# Fitting a helical minibinder to a DUF5675 protein

A tryptophan sits in a loop of the target, close to a proline and a phenylalanine, and this loop joins a surface of strands to form the binding site. The target is a DUF5675 domain-containing protein from Gammaproteobacteria, and the binder is a 64-residue minibinder that meets it with two helices.

Target sequence: MKQEPFLKLITKNIPSVGTFGELFVGGFKQAVSVEREWQDNEKNISCVPAGRYKLIPHYSEKFGHVYALDNEALGVTPFGPSQRTLIYIHSANFPHELQGCIAFGETYHPFEWGVSDSKLATNKIYDLIKEQNIDEIEIIRY

Starting binder sequence: SEKEALIEIKEESLEQLMAIVALTKAKMKKTKDPKEKERLEEFIEQVIDFHKDQMEIVKEIIGQ

The two are predicted to dock like this:
Amino acid sequence: MKQEPFLKLITKNIPSVGTFGELFVGGFKQAVSVEREWQDNEKNISCVPAGRYKLIPHYSEKFGHVYALDNEALGVTPFGPSQRTLIYIHSANFPHELQGCIAFGETYHPFEWGVSDSKLATNKIYDLIKEQNIDEIEIIRY
Amino acid sequence: SEKEALIEIKEESLEQLMAIVALTKAKMKKTKDPKEKERLEEFIEQVIDFHKDQMEIVKEIIGQ
């Protein structure tokens, strides 16, 4: 059987700023990323724990069609009960625009901590997820 | 192949770092506010350190 592709997200926490990283498929970089700083998995203020999450297609009234992260053992599910719910991949350029969700960018922002062109990059990742039947993201934090 | 992927990652990371530094330095030359100039200078230092660390981490993980 062929090994199915998955997203691999490799990040580093920048204290008092946010969490930044790079997204890979098959060892090839696809995007840069931005999340909230790690704050002990606290609802609405922290990025989610490192680990492997299923990607669940979901419709958000605010963001439209997105993907939700699901790993019950890590306390992150689309609808709960769990420590974290409604954690999506959606577009945003800066950490303060996220409440624990994950956004992608084409490049890191040139003047302040953030990413650039998040709508373009995130939509390309949505297309990649569909095209390759990707259903998981592995998040590695340093 | 993994070697090809690592070469591409290294080249892309260096190109992105060089672009950020160049753009930020250009903004520093146009900026008159001393506090903003200092922030941009500190940002460059932090970005360089971040890219160095991130490249080492990525090489370790992808190169496995």

Every structure and outcome here comes from computer prediction, with no laboratory measurement behind it. Each round edits the working design, the strongest candidate up to that point, and is judged against it. Edits carry forward only when the round improves on it.

## The strands and the loop

### Round 1

What is your call on changing binder isoleucine 9 to valine, glutamine 46 to valine and isoleucine 61 to tyrosine: keep, cut, or indifferent?

Result: Cut; predicted binding worsens. Val9 still touches target Phe24, but Val46 cannot make glutamine's hydrogen bond to target Trp113, and binder Phe50 loses that tryptophan too. Tyr61 gains a hydrogen bond to target Lys8 while leaving Tyr142. The looser hold on Trp113 may be the cost, though no edit is isolated.

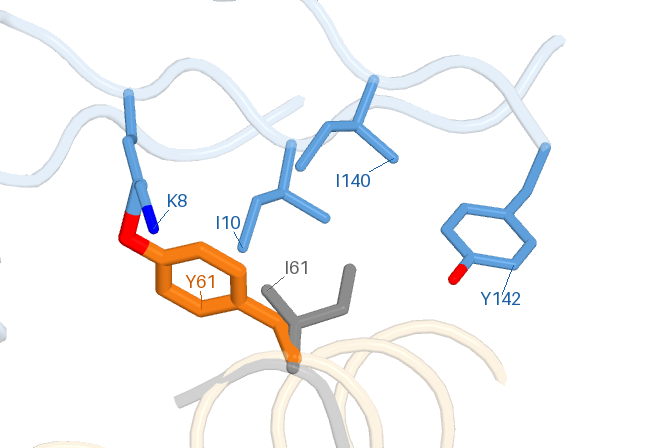
Isoleucine 61 to tyrosine, with the old side chain gray, the new one orange, and target Lys8, Ile10, Ile140 and Tyr142 blue. Each close-up shows one of several predicted models, with close polar atoms joined by dashes; the text counts only contacts that most of the models share.

### Round 2

Would threonine 24 to serine make the binder better?

Result: Probably not; the prediction looks unchanged. Both side chains carry a hydroxyl, and both hydrogen-bond to the backbone of target Pro110. Some contacts shift elsewhere, but threonine's extra methyl group appears dispensable.

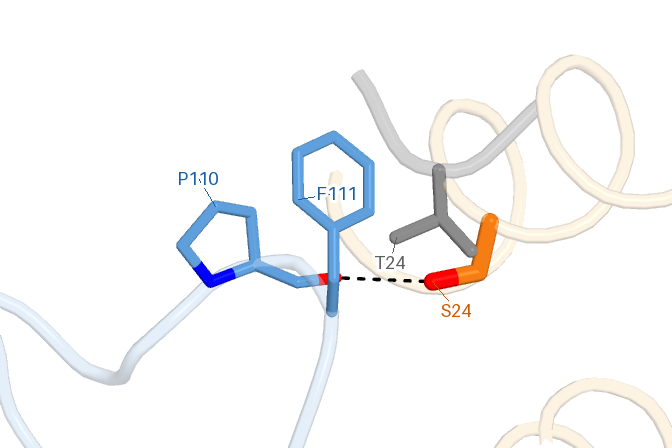
Threonine 24 to serine, beside target Pro110 and Phe111.

### Round 3

Is alanine 5 to proline an upgrade for the binder?

Result: Yes, a predicted upgrade, and Pro5 joins the working design. Either residue rests against target Phe28, so the contacts do not explain the gain. Proline often disrupts a helix but is better tolerated near its start, as here.

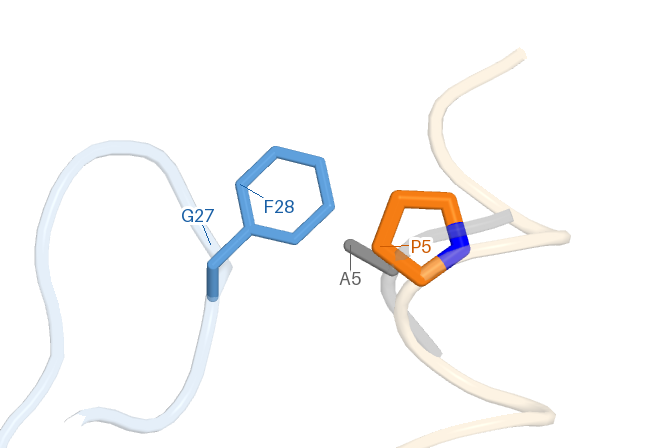
Alanine 5 to proline, beside target Gly27 and Phe28.

## The second helix and its surroundings

### Round 4

Is changing binder isoleucine 61 to valine and isoleucine 62 to phenylalanine likely to harm binding?

Result: No, it is predicted to be neutral, and both isoleucines stay. The smaller Val61 still reaches target Ile10, Ile140 and Tyr142. Phe62 keeps target Ile10, Phe24 and Gly27 and adds Lys8. This largely nonpolar patch seems to accept several hydrophobic shapes.

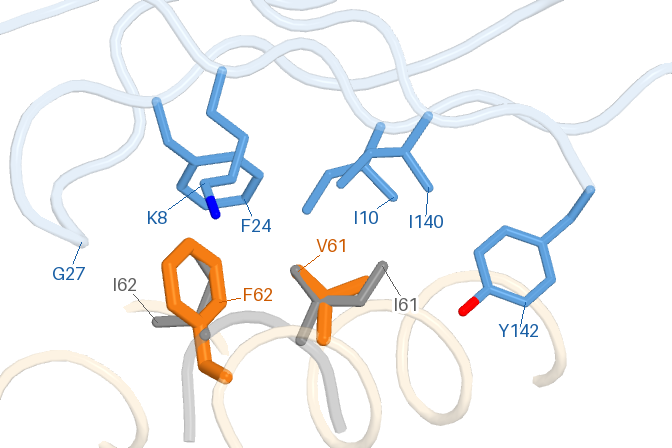
Isoleucine 61 to valine and isoleucine 62 to phenylalanine, among target Lys8, Ile10, Phe24, Gly27, Ile140 and Tyr142.

### Round 5

Keep, cut, or indifferent: binder leucine 23 to lysine, glutamine 54 to phenylalanine and isoleucine 62 to tyrosine?

Result: Keep; predicted binding improves, and all three edits carry forward. Gln54 hydrogen-bonds to target Glu22 and the Ile10 backbone, whereas Phe54 lies across target Ile10, Thr11, Gly21 and Glu22. Lys23 retains target Pro110 but loses Phe111, and Tyr62 retains target Phe24 and Gly27 but loses Ile10. A broad ring covering the strands plausibly outweighs the lost hydrogen bonds, although the gain belongs to the set.

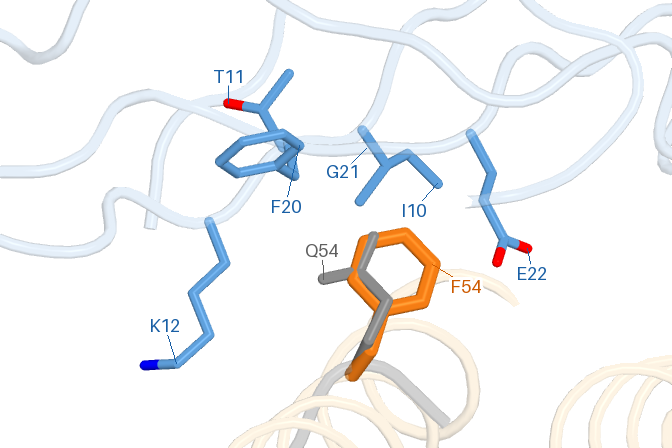
Glutamine 54 to phenylalanine, with target Ile10, Thr11, Lys12, Phe20, Gly21 and Glu22.

### Round 6

Would glutamate 4 to arginine with leucine 40 to serine make the binder better?

Result: Probably not; it looks worse in the prediction. Position 4, in a binder loop, makes no lasting contact with the target in either form. Leu40 leans on target Phe111, while the small, polar serine does not, and binder Arg39 loses its hydrogen bond to the Phe111 backbone. Uncovering that ring may explain the decline, though the charge reversal could contribute.

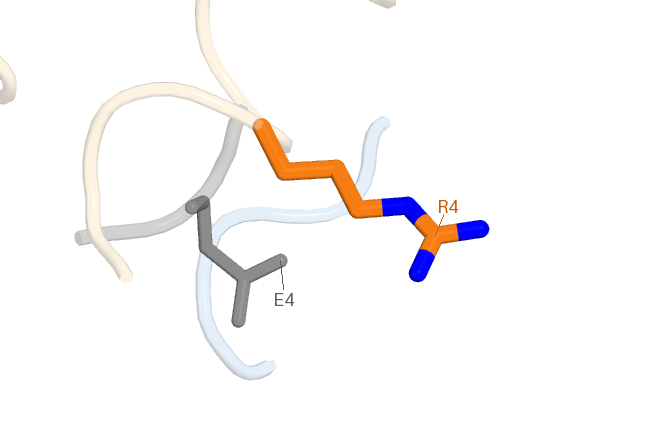
Glutamate 4 to arginine, with the old binder overlaid on the new pose and no target residue near enough to draw.

### Round 7

Is changing binder phenylalanine 50 to tryptophan and tyrosine 62 to lysine an upgrade?

Result: No, more of a sidegrade as modelled. Trp50 occupies the same pocket of target Lys12, Ile14, Phe20, Tyr108 and Trp113, adding a hydrogen bond to the Lys12 backbone. Lys62 still meets target Phe24 and hydrogen-bonds to the Gly27 backbone. The extra bonds bring no evident gain, so neither edit is adopted.

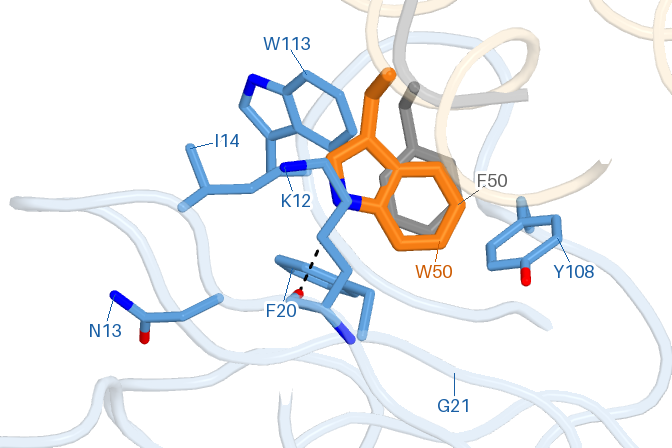
Phenylalanine 50 to tryptophan, among target residues including Lys12, Ile14, Phe20, Tyr108 and Trp113.

### Round 8

Is binder isoleucine 61 to valine, on its own, likely to be harmful?

Result: No, the expected effect is neutral, and Ile61 stays. Valine preserves the contacts with target Ile10 and Ile140 and adds Tyr142. As round 4 suggests, either branched hydrophobic side chain seems adequate.

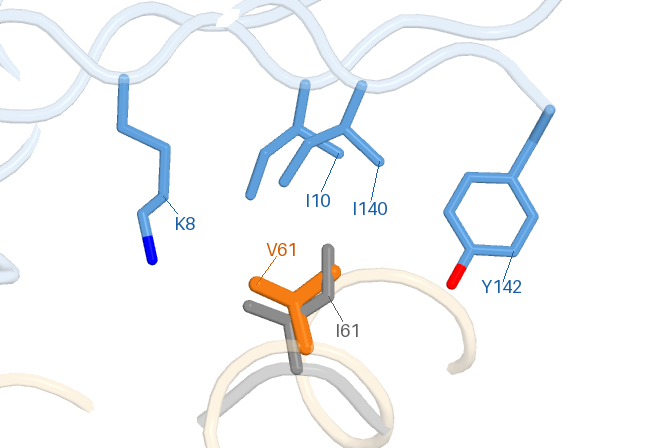
Isoleucine 61 to valine, near target Lys8, Ile10, Ile140 and Tyr142.

### Round 9

What is your call on binder aspartate 53 to glutamate: keep, cut, or indifferent?

Result: Indifferent; computed binding is flat, and Asp53 remains. Both acids form a salt bridge with target Lys12, whose flexible side chain can presumably accommodate the difference in length.

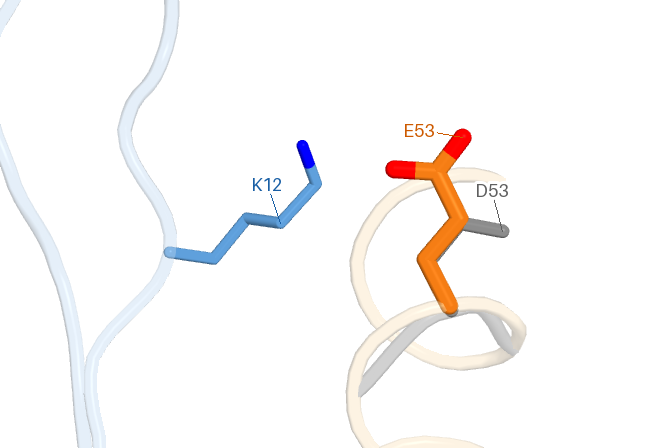
Aspartate 53 to glutamate, beside target Lys12.

## The aromatic pocket, the strands and target Phe111

### Round 10

Would lysine 27 to methionine with phenylalanine 50 to valine make the binder better?

Result: Probably not; modelled binding looks worse. Met27 stays against target Phe111. Val50 reaches target Ile14 and Trp113 but loses Lys12, Phe20 and Tyr108, and the hydrogen bond from binder Gln46 to Trp113 disappears. Since tryptophan is tolerated at position 50, an underfilled pocket is a reasonable suspect, without clearing Met27.

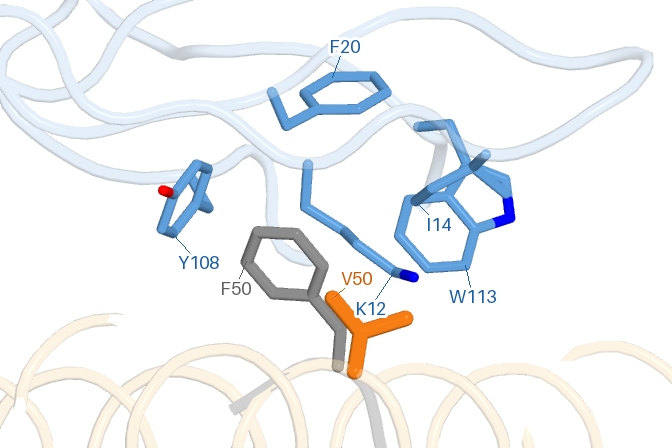
Phenylalanine 50 to valine, among target Lys12, Ile14, Phe20, Tyr108 and Trp113.

### Round 11

Is changing binder isoleucine 9 to glutamine, lysine 27 to leucine and phenylalanine 54 to valine an upgrade?

Result: No, a predicted downgrade. Position 9 goes from grazing target Gly27 to meeting Lys29, and Leu27 keeps target Phe111. Val54 retains only target Glu22, giving up Ile10, Thr11 and Gly21. Reduced coverage of the strands may be responsible, although this round also removes Lys27.

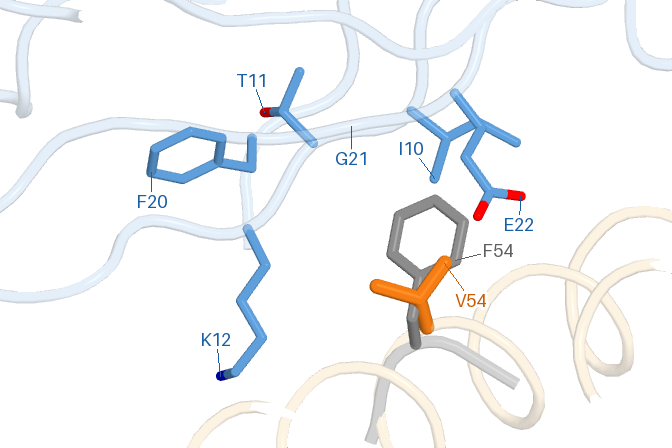
Phenylalanine 54 to valine, with target Ile10, Thr11, Lys12, Phe20, Gly21 and Glu22.

### Round 12

Are binder lysine 27 to aspartate and leucine 40 to methionine likely to harm binding?

Result: Yes, they are predicted to be very harmful. Both original residues flank target Phe111. Asp27 still touches it, but Met40 only brushes the ring. Aspartate is short, favors helices less than lysine and brings a negative charge toward a loop containing target Glu112. Any of these might matter, as the contacts alone hardly explain so large a drop.

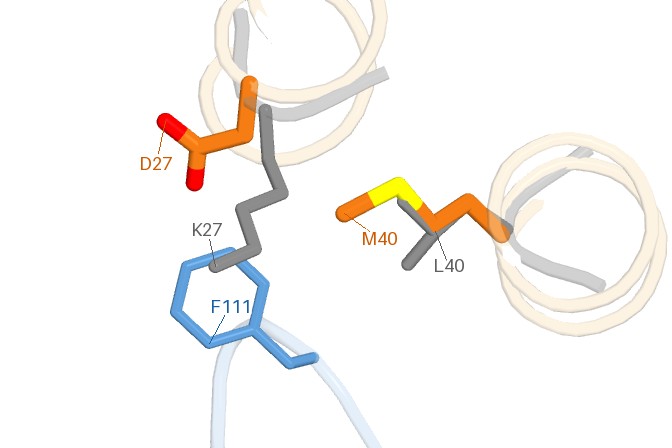
Lysine 27 to aspartate and leucine 40 to methionine, around target Phe111.

## The target's Phe24 patch and Pro110 loop

### Round 13

Keep, cut, or indifferent: binder isoleucine 9 to threonine, glutamine 16 to glutamate and tyrosine 62 to methionine?

Result: Indifferent; predicted binding holds level, and the working design stands. Thr9 gives up an already marginal contact. Glu16 trades a hydrogen bond to target Lys29 for a salt bridge and leaves Tyr108. Met62 keeps target Phe24 and Gly27 and adds Ile10. Binder Leu40 also slips off target Phe111, so losing that contact need not be costly.

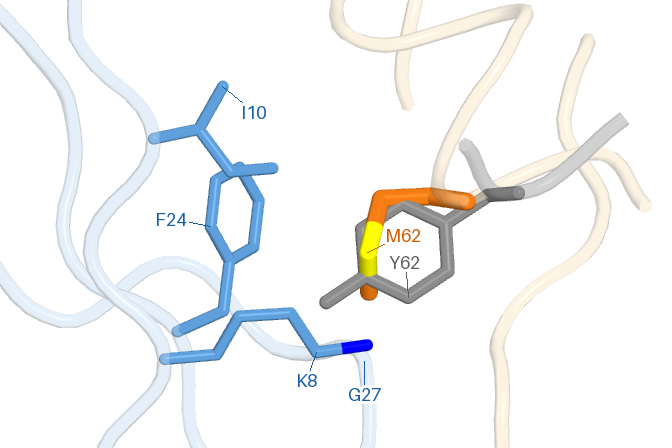
Tyrosine 62 to methionine, near target Lys8, Ile10, Phe24 and Gly27.

### Round 14

Would isoleucine 20 to histidine, lysine 23 to valine and phenylalanine 54 to alanine make the binder better?

Result: Probably not; the prediction looks far worse. His20 leaves target Tyr108 and hydrogen-bonds to the backbone of His109 and Pro110, while Val23 touches both target Pro110 and Phe111. Ala54, however, only skims target Glu22. Together with rounds 5 and 11, this points to a need for bulk at position 54, though that position never changes alone.

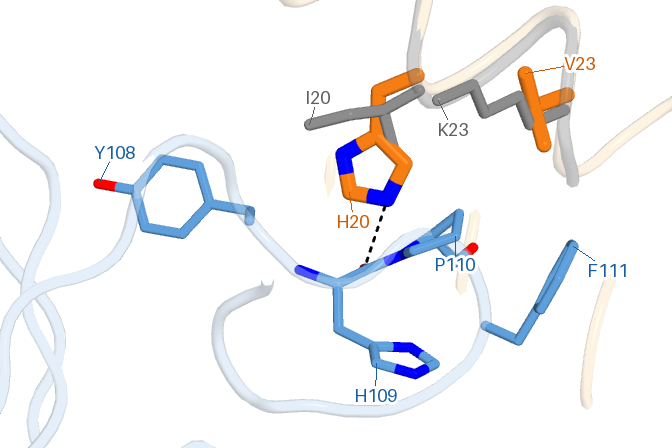
Isoleucine 20 to histidine and lysine 23 to valine, along target Tyr108, His109, Pro110 and Phe111.

### Round 15

Is tyrosine 62 to glycine an upgrade for the binder?

Result: No, a computed downgrade. Without a side chain, position 62 loses target Phe24 and Gly27. Isoleucine, phenylalanine, tyrosine, lysine and methionine can all reach Phe24, suggesting that reach matters more than exact chemistry. Glycine may also loosen the end of the helix.

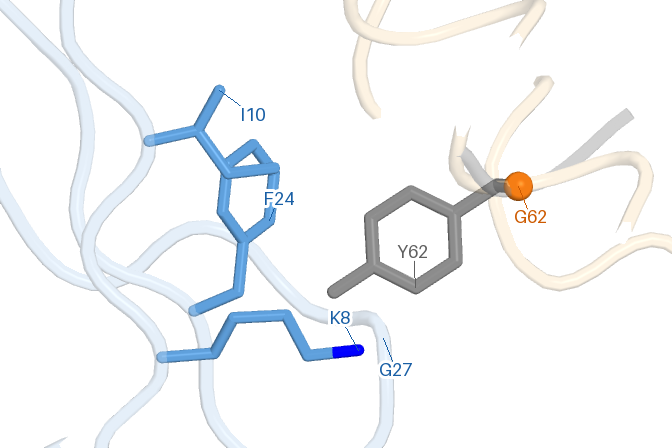
Tyrosine 62 to glycine, near target Lys8, Ile10, Phe24 and Gly27.

### Round 16

Are binder glutamate 8 to leucine and valine 47 to methionine likely to harm binding?

Result: No, they are predicted to be beneficial, and both are adopted. Leu8 settles against target Phe28, which glutamate only grazes. Met47 gives up valine's contact with target Trp113 and lightly meets His109 and Pro110, while binder Ile20 regains Pro110. A hydrophobic partner for the Phe28 ring is a plausible benefit, but the two edits cannot be separated.

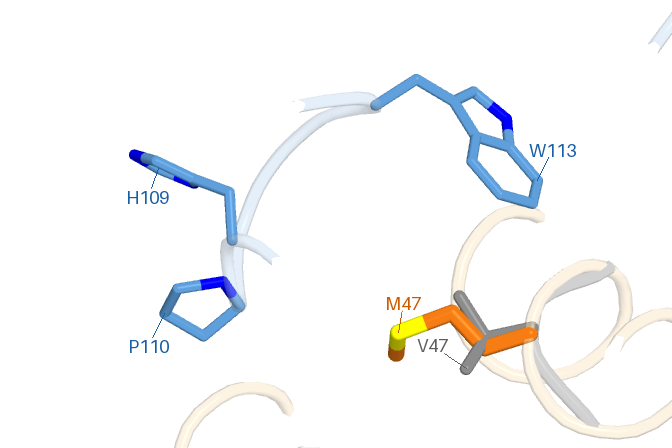
Valine 47 to methionine, beside target His109, Pro110 and Trp113.

## The whole interface

The best design comes from round 16 and is predicted to be far better than the start. It carries alanine 5 to proline, glutamate 8 to leucine, leucine 23 to lysine, valine 47 to methionine, glutamine 54 to phenylalanine and isoleucine 62 to tyrosine.

Final binder sequence: SEKEPLILIKEESLEQLMAIVAKTKAKMKKTKDPKEKERLEEFIEQMIDFHKDFMEIVKEIYGQ

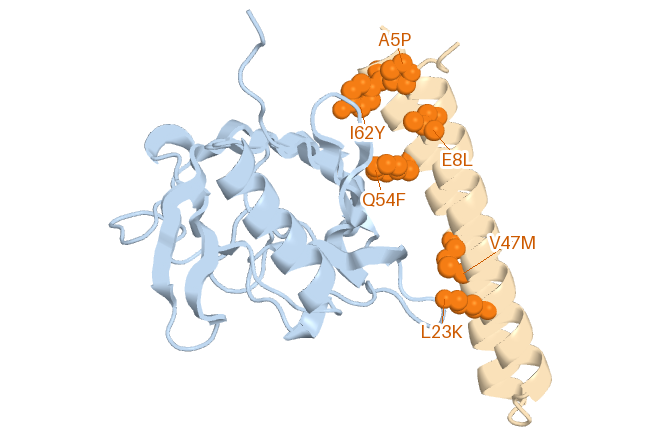
The final complex, with the target pale blue, the binder pale orange and side chains that differ from the start as orange spheres.

## What this target wants from a binder

The predictions favor large aromatics on the binder's second helix: phenylalanine or tryptophan at 50, in the pocket beside target Trp113, and phenylalanine at 54, across the strands. Farther along, they accept isoleucine or valine at 61 and favor a side chain at 62 that reaches target Phe24.

At the target's loop, the favored binder surrounds Phe111 with its own Lys27, Leu40 and Phe43, although Phe43 is never varied. Its polar contacts include a hydroxyl at 24 for the target's Pro110 backbone and Gln46 for target Trp113, while either acid serves at 53, beside target Lys12. Pro5 helps on its own, and Leu8 and Met47 help as a pair.

The predictions argue against glycine at binder position 62. From combined edits, and so less certainly, they also disfavor small residues at 50 or 54, valine at 46, tyrosine at 61, and replacing Lys27 or Leu40, especially with aspartate and methionine together. Added hydrogen bonds do not appear to compensate for lost hydrophobic coverage.